# Mutating a minibinder against a DUF5071 protein

The starting design is an 85-residue helical minibinder that lies across its target, a DUF5071 domain-containing protein from Bacillales. All structures and effects on binding described here are computed, and none has been tested by experiment.

Target sequence: MSGFIHMEDEEIIYHVYNLNWHLPEETQKEAADILLQLPADKVRMIIPKYGKACWENGVAVIRKIGYPRNENALQRLAGLLQDRNWPGALDSIEVFRDLGKEISSPYIERECEEAIRCRDHDWLEHLYYAVESLGLEFEDFRNGETYEEMRKRAEELREI

Starting design: SLRLVIPGLLKNLRAMLPPEEAAELEEFVESTPDPDEVHDRLQEAMAAVDAAADALRGSSRPGRSPFDSSESDEDDPLGELRRRQ

A model of the two together, with the target as the first chain:
Amino acid sequence: MSGFIHMEDEEIIYHVYNLNWHLPEETQKEAADILLQLPADKVRMIIPKYGKACWENGVAVIRKIGYPRNENALQRLAGLLQDRNWPGALDSIEVFRDLGKEISSPYIERECEEAIRCRDHDWLEHLYYAVESLGLEFEDFRNGETYEEMRKRAEELREI
Amino acid sequence: SLRLVIPGLLKNLRAMLPPEEAAELEEFVESTPDPDEVHDRLQEAMAAVDAAADALRGSSRPGRSPFDSSESDEDDPLGELRRRQ
């Protein structure tokens, strides 16, 4: 924390948008190098709500920052697991792989709970894909009923 | 202040939009004094680009967000900046 760079939010946002995959590679690299120095409370800003062209590099920066400094971004990375075709989604699985099952499972379970509440079975299928890739099992979830509902809906959708 | 945000959004949109559409946005920015109106228009353009790209990649969830329902616009970097103005 004390060895990291203070930047106004406006400046952080400027560098986040310079992660855009369509910009020159040196622009992307310079932005990534700066964002690596963000204090922990700012790390989730790296993934903007709009501007998916920035997400792949953003996830890579969050991964390189590492745990525990990246902790406040992890729920947003779990949100990328909604659709494995999104930029950065597969890289988010790798972030969770780095963390291990104990740290990862609460974030993924929260996404499953939200997908169930929304009755969004496509979301559950994408989450199940991530769960399978990470080797998360029934006993890794705090609520095994959430796991079983996810698996059931995902398998039903895949049979169609 | 939106001092760096608006030029950054334009730079991004210029890289992703056809030149005619980018020029129209730049003209809108130059002719519109209200920075909140400019910001909203540029965010709409970003969202539209995201949605079109989702459709091209075959996404089953176009237009969705990794921000969960408990997160507010202030968790979005741009939302936080607007709140401070």
């Amino acid at each position: 924390m004390s060895g990291f760079i203070h930047m106004e939010d406006e400046e952080i946002i400027y560098h986040v948008y310079n992660l855009n995959w369509h910009l020159p590679e040196e622009t992307q690299k310079e932005a990534a190098d700066i964002l690596l120095q963000l204090p922990a409370d700012k790390v989730r800003m790296i993934i903007p709500k709009y501007g998916k062209a920035c997400w792949e590099n953003g996830v890579a920066v969050i991964r390189k920052i590492g745990y525990p400094r990246n902790e406040n971004a992890l729920q947003r990375l779990a949100g990328l697991l909604q659709d494995r075709n999104w930029p950065g989604a597969l890289d988010s699985i790798e972030v969770f792989r780095d963390l291990g099952k104990e740290i990862s499972s609460p974030y993924i379970e929260r996404e499953c709970e939200e997908a169930i509440r929304c009755r969004d079975h496509d979301w559950l299928e994408h989450l199940y894909y991530a769960v399978e890739s990470l080797g998360l099992e029934f006993e890794d979830f705090r609520n095994g009923e959430t796991y079983e509902e996810m698996r059931k809906r995902a398998e039903e959708l895949r049979e169609i | 202040s939106l001092r760096l945000v608006i030029p950054g959004l334009l730079k991004n949109l210029r890289a992703m939009l056809p030149p005619e559409e980018a020029a129209e946005l730049e003209e809108f920015v130059e002719s519109t004094p209200d920075p909140d109106e400019v910001h909203d228009r540029l965010q709409e353009a970003m969202a539209a680009v995201d949605a079109a790209a989702d459709a091209l990649r075959g996404s089953s969830r176009p237009g969705r967000s990794p921000f969960d329902s408990s997160e507010s616009d202030e968790d979005d970097p741009l939302g936080e900046l607007r709140r401070r103005q």

The binder's helix 1 runs along target E10, I13, Y17 and N20, and helix 3 crosses target Y50, G51 and K52. A long loop then passes target D83, D120 and R76 before helix 4 settles near target I13. Each mutant is compared with the parent sequence, meaning the best design so far.

## 1. Q43V

For binding to the target, Q43V is predicted to be inconsequential. The glutamine in helix 3 packs against target Y50, and valine does the same. An aromatic ring can rest against either side chain, so the amide appears dispensable.

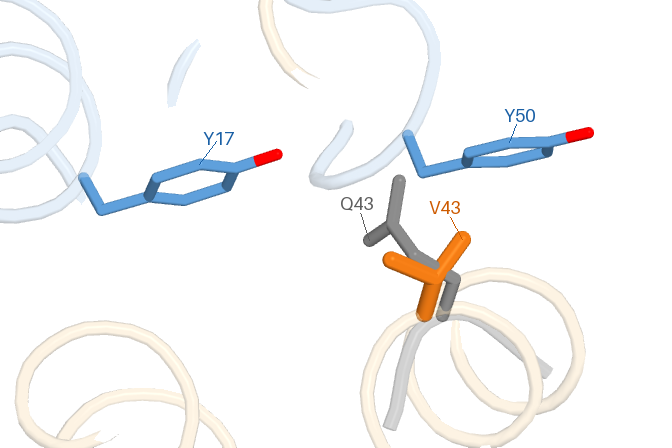
Q43V beside target Y17 and Y50, with the old side chain gray, the new one orange and target residues blue. Each close-up shows one of several predicted models, with close polar atoms joined by dashes; the text follows the consensus of the predictions, so the two can differ.

## 2. S60T

With S60T, the binder is expected to bind just as strongly. Threonine preserves the hydroxyl of this loop residue, along with its hydrogen bond to target H126 and its backbone bond to target D83. New backbone bonds elsewhere in the loop bring no evident benefit.

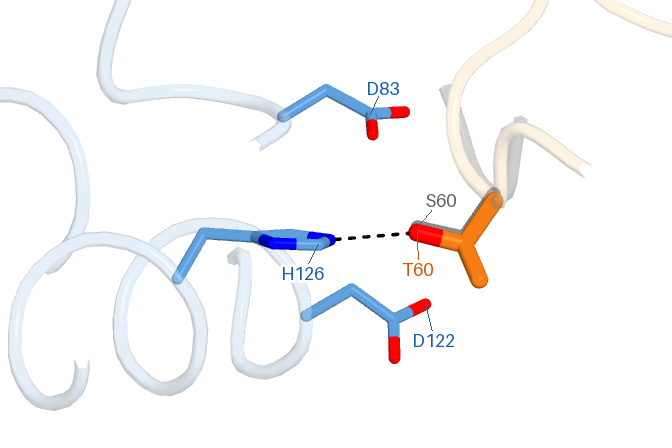
S60T with target D83, D122 and H126.

## 3. S69H

The modelled complex with the S69H mutant is about as tight as with the parent sequence. Serine in the loop only grazes target E114, whereas the larger histidine packs against both E114 and W123. Added contact alone does not earn the mutation a place.

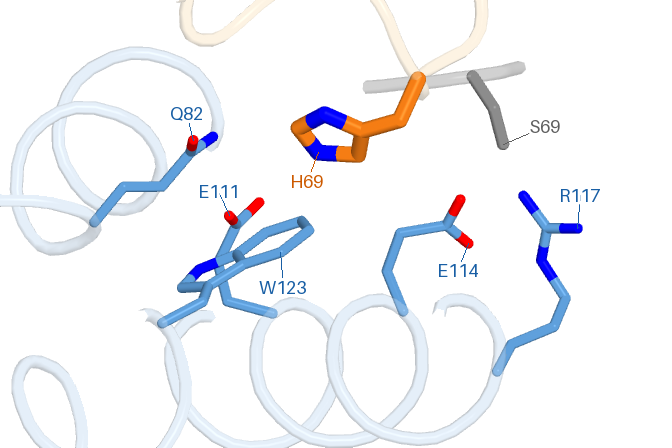
S69H with target Q82, E111, E114, R117 and W123.

## 4. D50E

D50E is predicted to be very harmful to binding. The aspartate in helix 3 packs against target G51 and K52 and hydrogen-bonds to their backbone, whose NH groups suit a carboxylate. Glutamate keeps these contacts, although binder M46 loses its packing on target Y17. The extra methylene may force the helix to sit differently, but the contacts hardly explain so large a penalty.

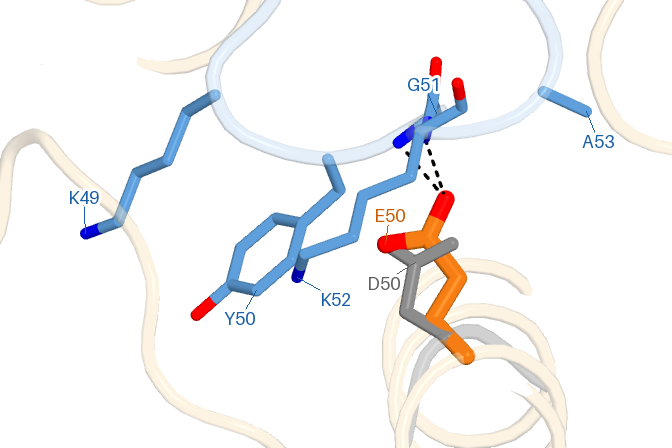
D50E beside target residues K49 through A53.

## 5. R61Q

Given R61Q, the binder should hold the target about as strongly, by prediction. The loop arginine forms a salt bridge with target D120 and touches Q82, D83 and W123. Glutamine keeps only a hydrogen bond to D120. Binder R64 picks up contacts with target Q82 and W123, which may compensate.

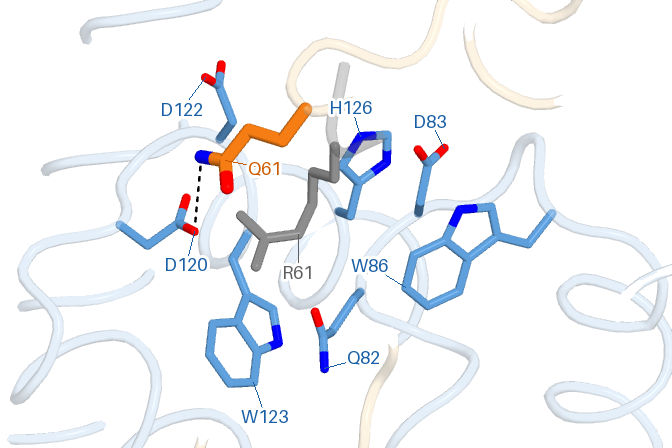
R61Q with target Q82, D83, D120, W123 and nearby residues.

## 6. P66Y

The P66Y mutant is predicted to form a tighter complex than the parent sequence. The loop proline packs against target W55, R76, G79 and L80. Tyrosine's only steady contact in this model is with G79, while distant binder S1 gains a hydrogen bond to target E10.

Local packing therefore does not explain the gain. Proline restricts the backbone, and replacing it may let the loop settle more comfortably. P66Y is carried forward into the parent sequence.

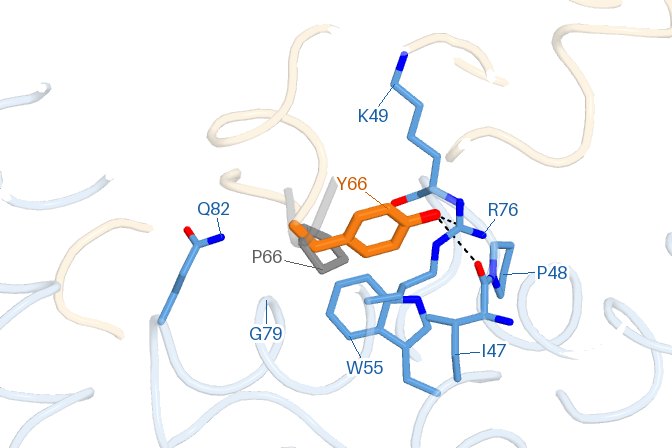
P66Y among target residues including K49, W55, R76 and G79.

## 7. S59H

S59H makes no appreciable difference to predicted binding. Like serine, histidine can donate a hydrogen bond from this loop position to target D83, and it adds packing against that residue. At the far end of the interface, binder L4 loses a backbone bond to target E10.

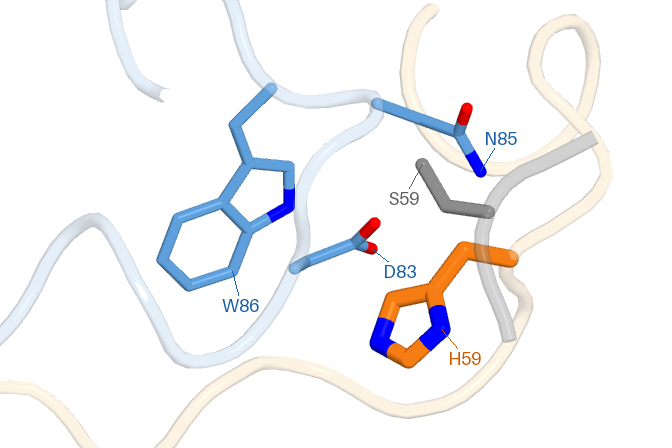
S59H with target D83, N85 and W86.

## 8. A15Y

If the binder carries A15Y, it is expected to bind just as strongly. Alanine in helix 1 scarcely reaches target H22 and L23, while the tyrosine ring lies against both and against P24. Meanwhile binder Q43 and M46 lose their packing on target Y50, so gains and losses may cancel.

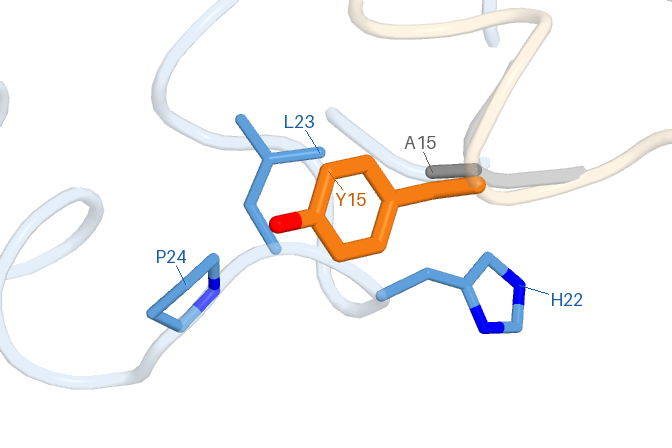
A15Y with target H22, L23 and P24.

## 9. S59K

The computed complex with S59K is as tight as that of the parent sequence. Serine's hydrogen bond to target D83 disappears, and lysine finds no lasting partner despite its complementary charge. Together with S59H, this suggests that the bond contributes little.

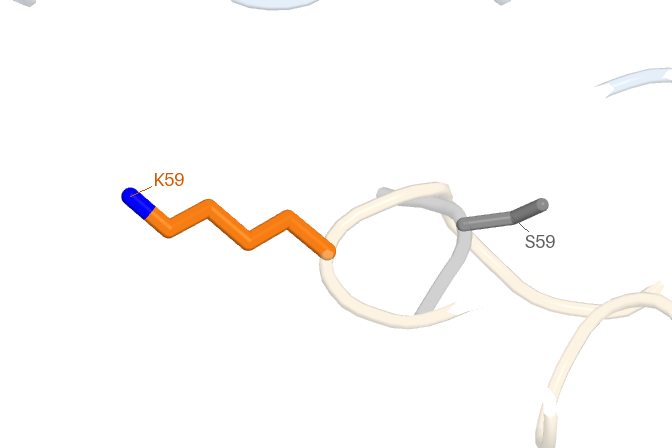
S59K, with the old binder laid onto the new pose and no target residue close enough to draw.

## 10. S69T

For predicted binding, S69T is neutral. Serine only brushes target E114 and W123, whereas threonine donates a hydrogen bond to E114. Such a bond competes with water and may be worth little, and binder L4 also loses its backbone bond to target E10.

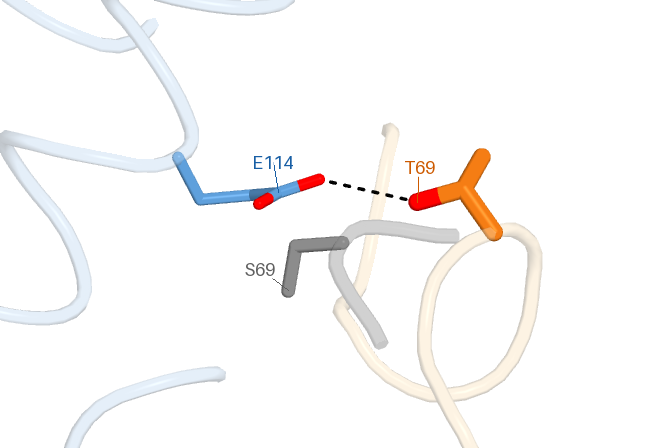
S69T near target E114, with the old binder laid onto the new pose.

## 11. D50Q

With D50Q, the binder is predicted to bind far less strongly. Glutamine is both longer than aspartate and uncharged. The mutant cannot be placed on the target with confidence, so what becomes of the bonds to target G51 and K52 is uncertain. Both longer replacements fare badly, which suggests that reach matters.

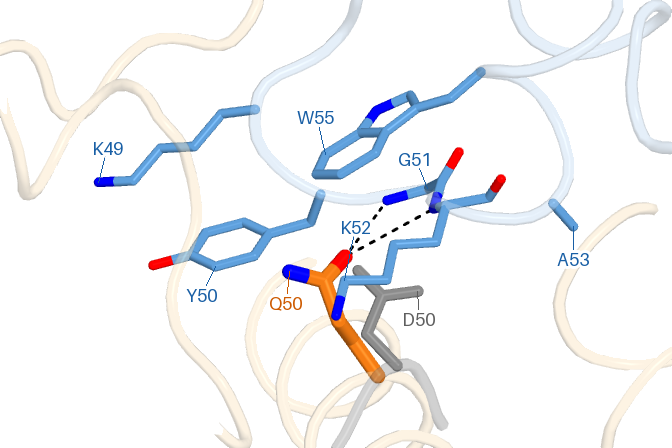
D50Q with target residues K49 through A53 and W55.

## 12. Y66S

The Y66S mutant is modelled to bind about as tightly as the parent sequence. Tyrosine's packing on target G79 gives way to glancing contacts between serine and target R76, G79 and Q82. Since the ring can go at little cost, the earlier gain may owe more to removing proline. Y66 stays in the parent sequence.

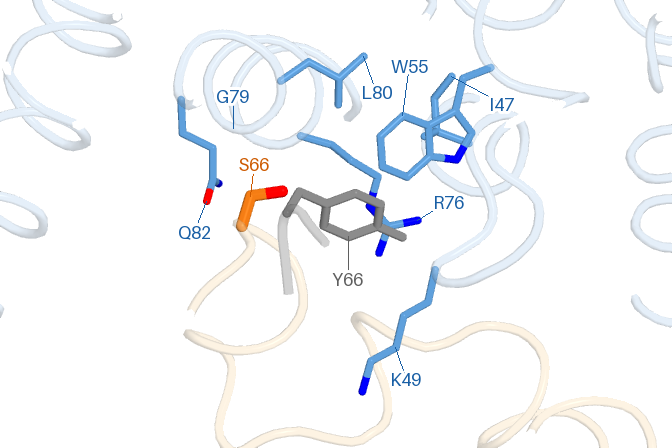
Y66S among target residues including W55, R76, G79 and Q82.

## 13. R64E

R64E leaves predicted binding essentially unchanged. Reversing the charge at this loop position removes a salt bridge to target D120. Glutamate instead packs on target W86 and bonds through its backbone to target K52. Contacts shift elsewhere too, suggesting a loop adaptable enough to do without this ion pair.

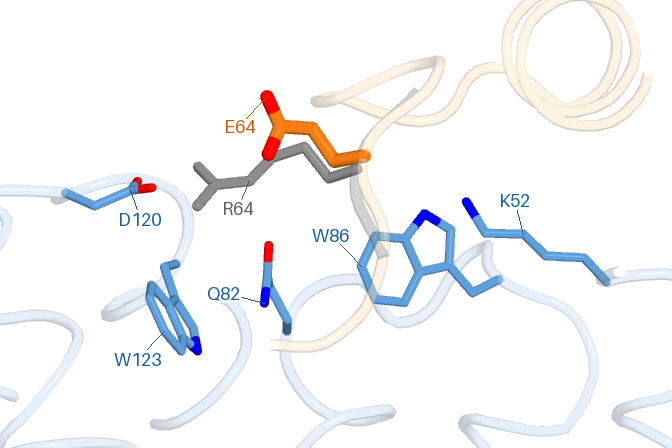
R64E with target K52, Q82, W86, D120 and W123.

## 14. N12S

Carrying N12S, the binder is expected to bind as strongly as before. Asparagine in helix 1 packs against and hydrogen-bonds to target Y17 and N20. The shorter serine gives up Y17 but still bonds to N20, and binder A15 now packs on target H22. A small polar side chain seems sufficient.

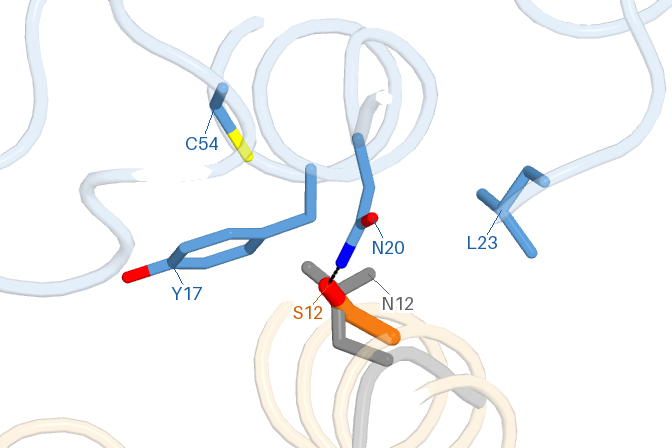
N12S with target Y17, N20, L23 and C54.

## 15. D50N

The complex with the D50N mutant is predicted to be far weaker than with the parent sequence. Asparagine nearly matches aspartate in size but lacks its charge, and no reliable binding pose emerges. With D50E and D50Q, this suggests that the backbone of target G51 and K52 needs both a negative charge and a short reach.

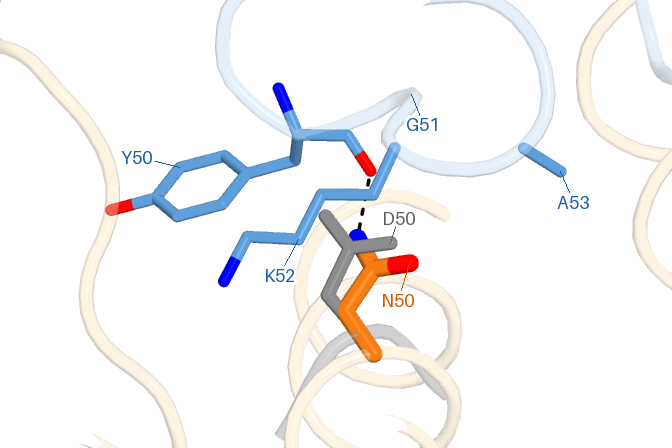
D50N with target Y50, G51, K52 and A53.

## 16. S69H

For binding to the target, S69H is predicted to be beneficial, now that the parent sequence contains Y66. Serine barely reaches target E114 and W123, whereas histidine packs against target Q75 and R110 and hydrogen-bonds to E111. Binder R3 also gains a salt bridge to target E10, although some packing elsewhere is lost.

In mutant 3, with P66 present, histidine lay against E114 and W123 to no advantage. Replacing proline may allow it to reach a more suitable site, where its flat, polar ring can both pack and bond. The mutation is carried forward.

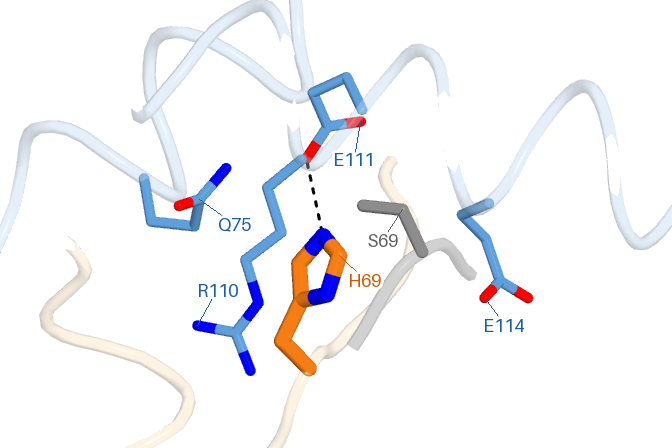
S69H with target Q75, R110, E111 and E114, the old binder laid onto the new pose.

## The resulting design

The best design overall combines P66Y and S69H, and is predicted to bind better than the start.

Final sequence: SLRLVIPGLLKNLRAMLPPEEAAELEEFVESTPDPDEVHDRLQEAMAAVDAAADALRGSSRPGRSYFDHSESDEDDPLGELRRRQ

Its interface is modelled with confidence. Helices 1 and 3 keep their general placement, while the loop rearranges. Binder Y66 now nestles among target I47, P48, K49, W55, R76, G79 and L80, and binder F67 lies against target E114 and W123. Helix 4 moves from target I13 to P106 and Y107.

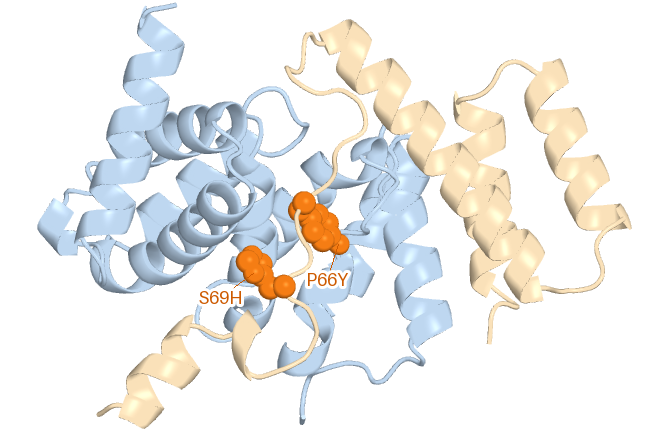
The final complex, with the target pale blue, the binder pale orange and the side chains that differ from the start as orange spheres.

## What this target wants from a binder

Above all, the predictions favor aspartate at binder position 50, facing the backbone of target G51 and K52. Avoid lengthening or neutralizing it. Around this anchor, binder L4, V5, L9, M46 and A47 supply hydrophobic packing against target I13, Y14, Y17 and Y50, and binder D54 pairs with target K52, though these positions were not varied.

In the loop, the predictions favor tyrosine over proline at position 66, with serine doing about as well as tyrosine. Histidine at position 69 is favored once Y66 is present, when it reaches target Q75, R110 and E111. Binder positions 12, 15, 43, 59, 60, 61 and 64 tolerate the mutations tried, so an extra contact there should not be assumed to improve predicted binding.